# Side-chain swaps in an antibody Fv against 6-carboxy-5,6,7,8-tetrahydropterin synthase

The target, 6-carboxy-5,6,7,8-tetrahydropterin synthase from Bacteroidota: MKTVRITKEINFEMAHALYGHDGPCKDIHGHSYKLTVTLRGKPIDDSASPKFGMVMDFADLKRILKSKVTDEFDHAVLVWDQSPFAKMAQDPLYGNIIPVSFQPTCENILLEIVRRVRPELPDGVELASMRLRETATSYAEWQAEDPN

The starting Fv, with heavy (HC) and light (LC) chains each numbered sequentially: VH: EVQLQESGPSLVKPSQTLSLTCSVTGDSVTNLPLSWIRKFPGNKLEYMGYIFYGDYTNYHPSLKSRISITRDTSKNQYYLQLNSVTTEDTATYYCASTADNVWGAGTTVTVSS VL: DIVLTQSPATLSVTPGDSVSLSCRASQSVKKNLHWYQQKSHESPRLLIKYTSELVSGIPSRFSGSGSGTDFTLSINSVETEDFGMYFCQQNYEFPATFGGGTKLEIK

Folding the sequences together gives this model.
Amino acid sequence: MKTVRITKEINFEMAHALYGHDGPCKDIHGHSYKLTVTLRGKPIDDSASPKFGMVMDFADLKRILKSKVTDEFDHAVLVWDQSPFAKMAQDPLYGNIIPVSFQPTCENILLEIVRRVRPELPDGVELASMRLRETATSYAEWQAEDPN
Amino acid sequence: EVQLQESGPSLVKPSQTLSLTCSVTGDSVTNLPLSWIRKFPGNKLEYMGYIFYGDYTNYHPSLKSRISITRDTSKNQYYLQLNSVTTEDTATYYCASTADNVWGAGTTVTVSS
Amino acid sequence: DIVLTQSPATLSVTPGDSVSLSCRASQSVKKNLHWYQQKSHESPRLLIKYTSELVSGIPSRFSGSGSGTDFTLSINSVETEDFGMYFCQQNYEFPATFGGGTKLEIK
């Protein structure tokens, strides 16, 4: 069987603040994010399998992305846990504030999503690339082939 | 401990600007986020907005065109300004930081001719 | 805005009764639902945060449950100091919104 790539896209609304930035991103602001996940693998070649002919069932991938990404991040506000914004997470009057151990740039959010999703993939299925689009014109991209 | 107290006029005429002060003791306003909430006759609560670090503000969309929340770190005070008031702005106004379970006592403002 | 609908509007009980107050959200707020008490001539007081977390200093007869769109505040064996207004509040989506309140009064 030949290797095939399959792609799933999901959307979520999220805000963040980049504490210490020298421009307007230092304040809380939101985006409509689009996450593009590309897997690679060989279609299942067992005709007795209920997943016969699939690299991975898109429903199973959707469940992973929901549990590892959108359940926490959709309608959330990410803030660096060493910033003054972290105190807002203790107050119920503010939005859904999630302190994170990294500066929540598009790049670092993407890397955190890769870290969460990659271990959840079944044997024989590899994460080939992932893209996190932050605006109509801007995105960050991770590729498995890039050097660490 | 942190204490909050609202002050300002009890009566404002329609079309004027409502201005309220929230005085803080027991902590500095520099790093303390603060919300303004109002309670209408009939017990309806409305979240108006907040101010935090770097003077970042976020306002209820229905009020965005006429509300301003500011602070003065040297006086340790926050301010609410609501422009072009109508009788529908009659309410008890609170400043609050619920992380410490602290609300001011509230100040009642009547908008009337 | 997320609308929170509280029921009943008024609940008349005798001290010692156990009661449940309902809050329904117009869309899922996951666990981001909080409960306040406001007695006559007092400011609101936070009782329960994040559905079921009892705030320090609040009596254990108060408890919260639910998720998504349906939430309940329970008071086991109502005491005379419990009469007053109860409000739910969500912080899942800005702006934070409050329910219309339930008045707990003596029968």

All structures and effects on binding described here are computed predictions, not measurements.

## LC N32P

LC N32, in CDR-L1, only grazes target N96. Proline here is predicted to diminish binding, and the mutant has no reliable pose. So faint a contact hardly explains the loss, but proline restricts the backbone and may distort the loop.

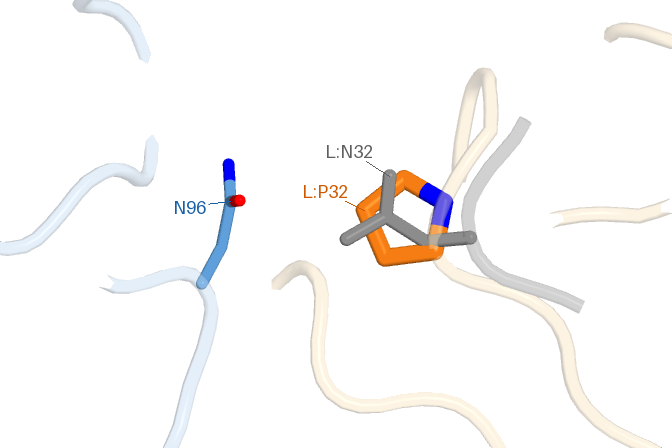
LC N32P near target N96, with the old side chain gray, the new one orange and target residues blue. Here and below, any dashes link polar atoms that lie close in one sampled model; the description keeps to bonds found in a majority of the models.

## HC S35R

HC S35, in CDR-H1, lightly brushes target L93 and Y94. The arginine mutant is predicted to bind far worse and cannot be placed with confidence. A long, charged side chain probably suits this hydrophobic part of the target loop poorly.

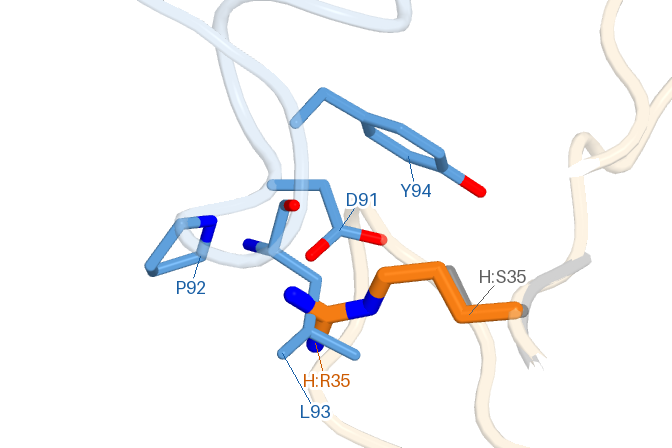
HC S35R laid onto the earlier design's pose, with target D91, P92, L93 and Y94.

## HC L34T, HC S35D and HC T98S

HC L34 makes a backbone hydrogen bond to target Y94, beside the light contacts of HC S35. HC T98, in CDR-H3, hydrogen-bonds to target D91 and packs against L93. Together, the swaps are predicted to diminish binding.

HC T34 loses the bond to Y94. HC S98 keeps only its backbone bond to D91 and no longer packs against L93. HC D35 contacts L93 and Y94 but brings a negative charge close to D91. Both repulsion and lost bonds could contribute.

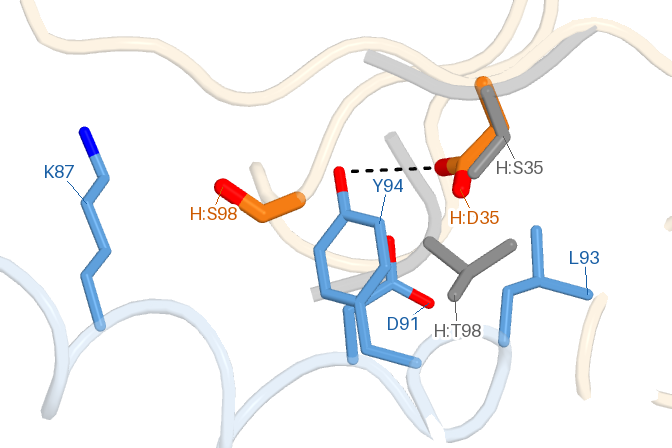
HC T98S and HC S35D with target K87, D91, L93 and Y94, the old binder laid onto the new pose.

## HC S35Y, HC Y53L and LC Q89V

HC S35 skims target L93 and Y94, HC Y53 in CDR-H2 rests on Y19 and P84, and LC Q89 in CDR-L3 hydrogen-bonds to the P92 backbone. Predicted binding is about unchanged.

HC Y35 hydrogen-bonds to target D91 and packs against L93, so a large residue can fit here. HC L53 keeps both earlier contacts and adds F85, while LC V89 trades its hydrogen bond for contact with L93. Elsewhere, HC P33 loses its hold on Y94. Gains and losses may cancel.

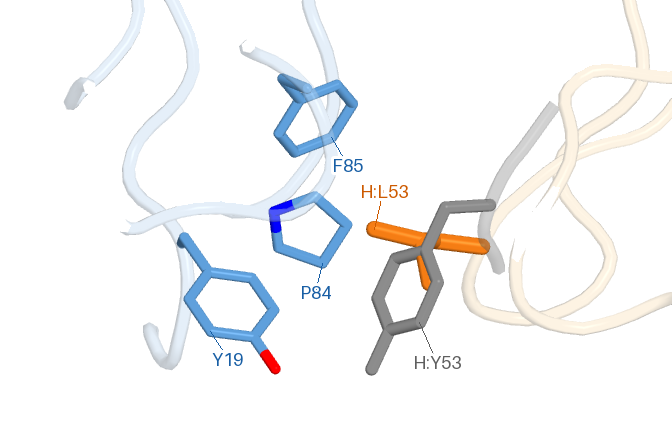
HC Y53L with target Y19, P84 and F85.

## HC T98N, LC K30H and LC N91L

HC T98 bonds to target D91, and LC K30 in CDR-L1 to the backbone of D71. LC N91, in CDR-L3, hydrogen-bonds to the backbones of target P92 and N96 and packs against P92 and G95. This combination is predicted to diminish binding sharply.

No dependable pose emerges. Three hydrogen-bonding residues change at once, and leucine's side chain cannot form such bonds, but no single swap can be blamed.

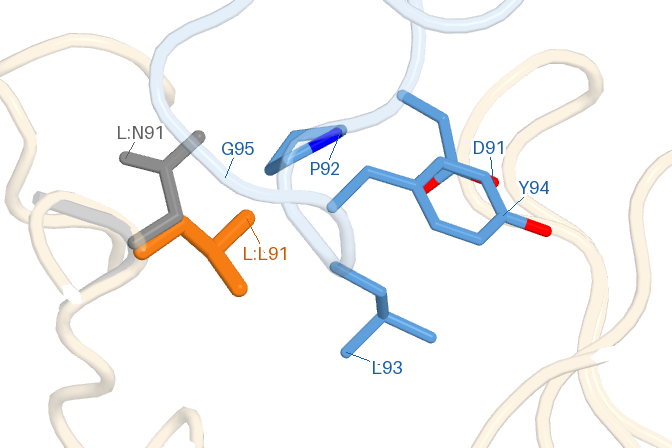
LC N91L laid onto the earlier design's pose, with target D91 through G95.

## LC Y50I

LC Y50, in CDR-L2, makes only marginal contact with target A89. Isoleucine leaves predicted binding essentially the same, so the starting Fv remains the best design so far. The new side chain just reaches target Q90, suggesting that neither residue contributes much in this setting.

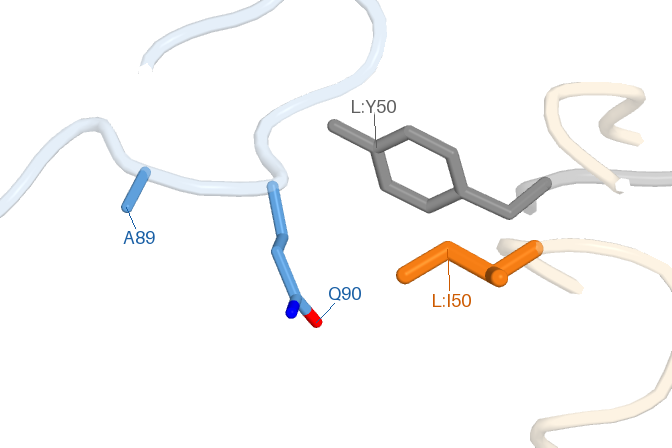
LC Y50I with target A89 and Q90.

## LC H34R

LC H34, in CDR-L1, packs against target P92. With arginine, the Fv is predicted to bind much worse, and its placement is uncertain. LC L46, Q89 and N91 also surround that proline, probably leaving little room for a longer, charged side chain.

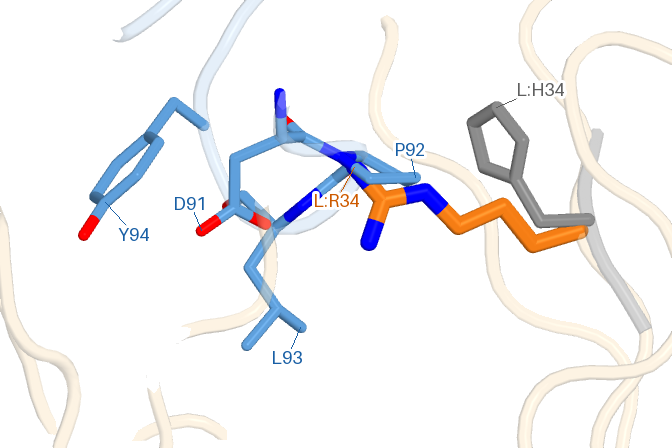
LC H34R laid onto the earlier design's pose, with target D91, P92, L93 and Y94.

## HC S35G, HC A99L and LC F94M

HC S35 grazes target L93 and Y94, and HC A99 in CDR-H3 lies against Q90 and D91. LC F94, in CDR-L3, has no consistent target contact. The swaps are predicted to boost binding, and all three carry forward in the best design so far.

HC L99 extends to target K87, and LC M94 packs against target Y94 and G95. HC G35 hardly touches L93, but framework HC I37 now packs against it. Leucine's reach, methionine's flexibility and the room left by glycine may each improve the fit, though their effects cannot be separated.

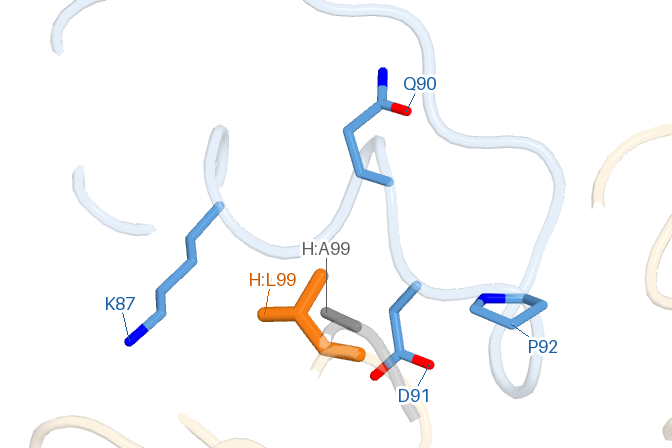
HC A99L with target K87, Q90, D91 and P92.

## LC N91W

LC N91 now hydrogen-bonds to the backbones of target D91, P92 and G95 and packs against P92. Tryptophan alone is predicted to diminish binding severely, leaving no credible pose. Asparagine's compact amide probably matches this loop's backbone in a way that a bulky ring cannot.

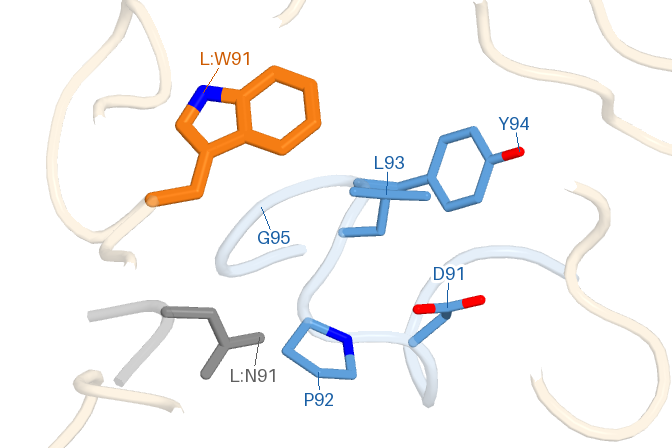
LC N91W with target D91 through G95.

## HC G35T, HC T98V and LC N91G

HC G35 brushes target L93, HC T98 hydrogen-bonds to D91 and packs against P92 and L93, and LC N91 holds the loop's backbone. The mutant is predicted to bind worse.

HC T35 packs against target L93, while HC I37 loses that contact. HC V98 retains threonine's packing but has no hydroxyl, and the bond to D91 disappears. LC G91 makes just a backbone bond to G95. The lost polar contacts are a plausible cause, although no swap is isolated.

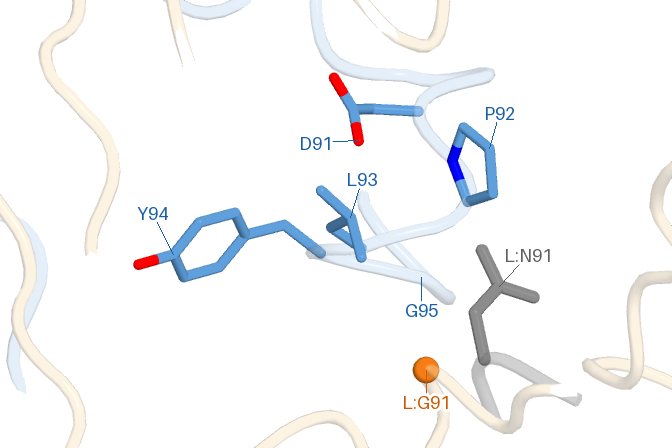
LC N91G with target D91 through G95.

## HC Y53S, LC K30R and LC N91P

HC Y53 covers target Y19, P84 and F85. LC K30 bonds to the backbone of target D71, and LC N91 to those of D91, P92 and G95. These swaps are predicted to diminish binding greatly.

The complex cannot be modelled confidently. Serine offers little hydrophobic surface, and proline has neither a side-chain amide nor a backbone NH. Either could matter, and the effect of arginine is unknown.

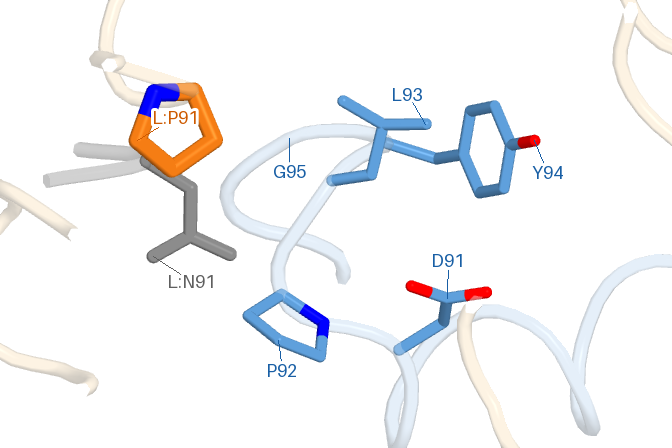
LC N91P with target D91 through G95.

## HC F52Y

HC F52, in CDR-H2, packs against K87 and M88 on a target helix. The tyrosine mutant is predicted to bind better and becomes the best design so far.

HC Y52 hydrogen-bonds to target D27 and packs against I28, F85 and M88. Tyrosine probably suits this spot because its ring preserves hydrophobic packing while its hydroxyl reaches a carboxylate on the neighboring loop. Other contacts shift too: HC Y56 moves from I28 to D27 and F85, and HC L99 loses K87 and Q90.

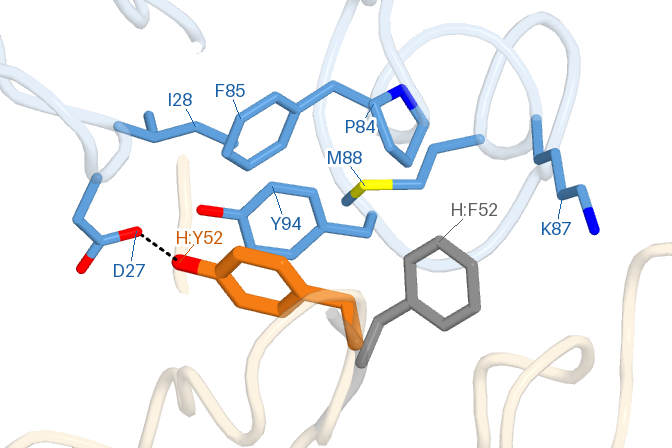
HC F52Y with target D27, I28, P84, F85, K87, M88 and Y94.

## HC L99R, LC N32D and LC Y50P

HC L99 rests on target D91, and LC N32 grazes N96. LC Y50 now packs against target Q90 and hydrogen-bonds to the D91 backbone. The Fv carrying all three swaps is predicted to bind far worse.

There is no trustworthy pose, and thus no evidence that arginine pairs with target D91. Two new charges and a proline in CDR-L2 offer several possible causes.

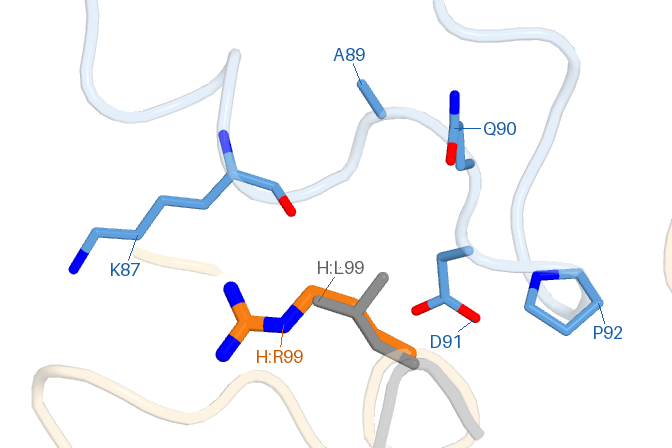
HC L99R laid onto the earlier design's pose, with target K87, A89, Q90, D91 and P92.

## HC Y53A

HC Y53 still packs against target Y19, P84 and F85. Cutting it back to alanine is predicted to diminish binding.

HC A53 makes no lasting target contact, and the bond from HC Y52 to target D27 also disappears. Since leucine reached the same patch in an earlier mutant, hydrophobic bulk seems to matter more here than the hydroxyl.

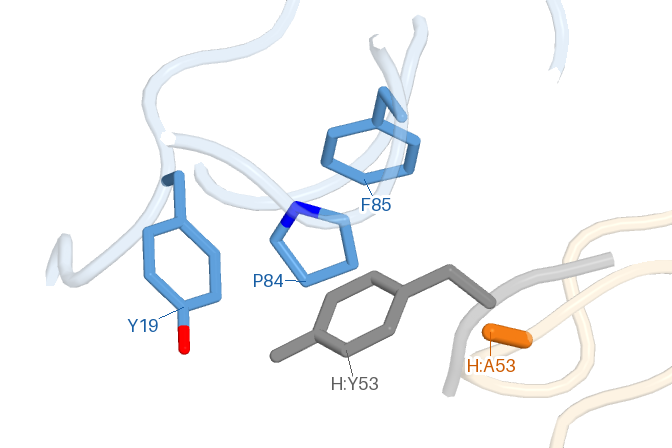
HC Y53A with target Y19, P84 and F85.

## The final design and what the target wants

The best design overall carries HC S35G, HC F52Y, HC A99L and LC F94M. It is predicted to bind far better than the start, with moderate confidence in the modelled interface.

Its sequence: VH: EVQLQESGPSLVKPSQTLSLTCSVTGDSVTNLPLGWIRKFPGNKLEYMGYIYYGDYTNYHPSLKSRISITRDTSKNQYYLQLNSVTTEDTATYYCASTLDNVWGAGTTVTVSS VL: DIVLTQSPATLSVTPGDSVSLSCRASQSVKKNLHWYQQKSHESPRLLIKYTSELVSGIPSRFSGSGSGTDFTLSINSVETEDFGMYFCQQNYEMPATFGGGTKLEIK

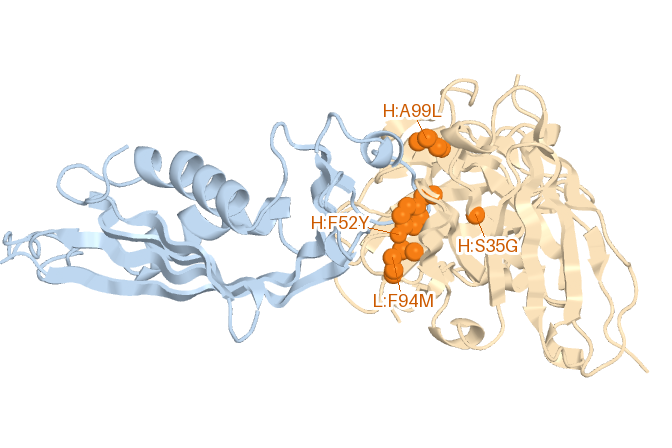
The final complex, with the target pale blue, the binder pale orange and side chains that differ from the start as orange spheres.

The predictions favor enclosing the target loop from D91 to G95 with both hydrogen bonds and hydrophobic packing. Asparagine at LC 91 bonds to its backbone, helped by LC H34 and Q89, and threonine at HC 98 bonds to target D91. Framework HC I37, HC Y47 and LC L46 pack around target P92 and L93. Glycine at HC 35, leucine at HC 99 and methionine at LC 94 are supported as a set.

On the neighboring surface, the predictions favor tyrosine at HC 52, linking target D27 to F85 and M88, and a large hydrophobic side chain at HC 53 over target Y19, P84 and F85.

They disfavor arginine at HC 35 or LC 34, proline at LC 32, alanine at HC 53 and tryptophan at LC 91. Other replacements of LC N91 or HC T98, and an acidic residue near target D91, also look risky, though that evidence comes only from combined swaps.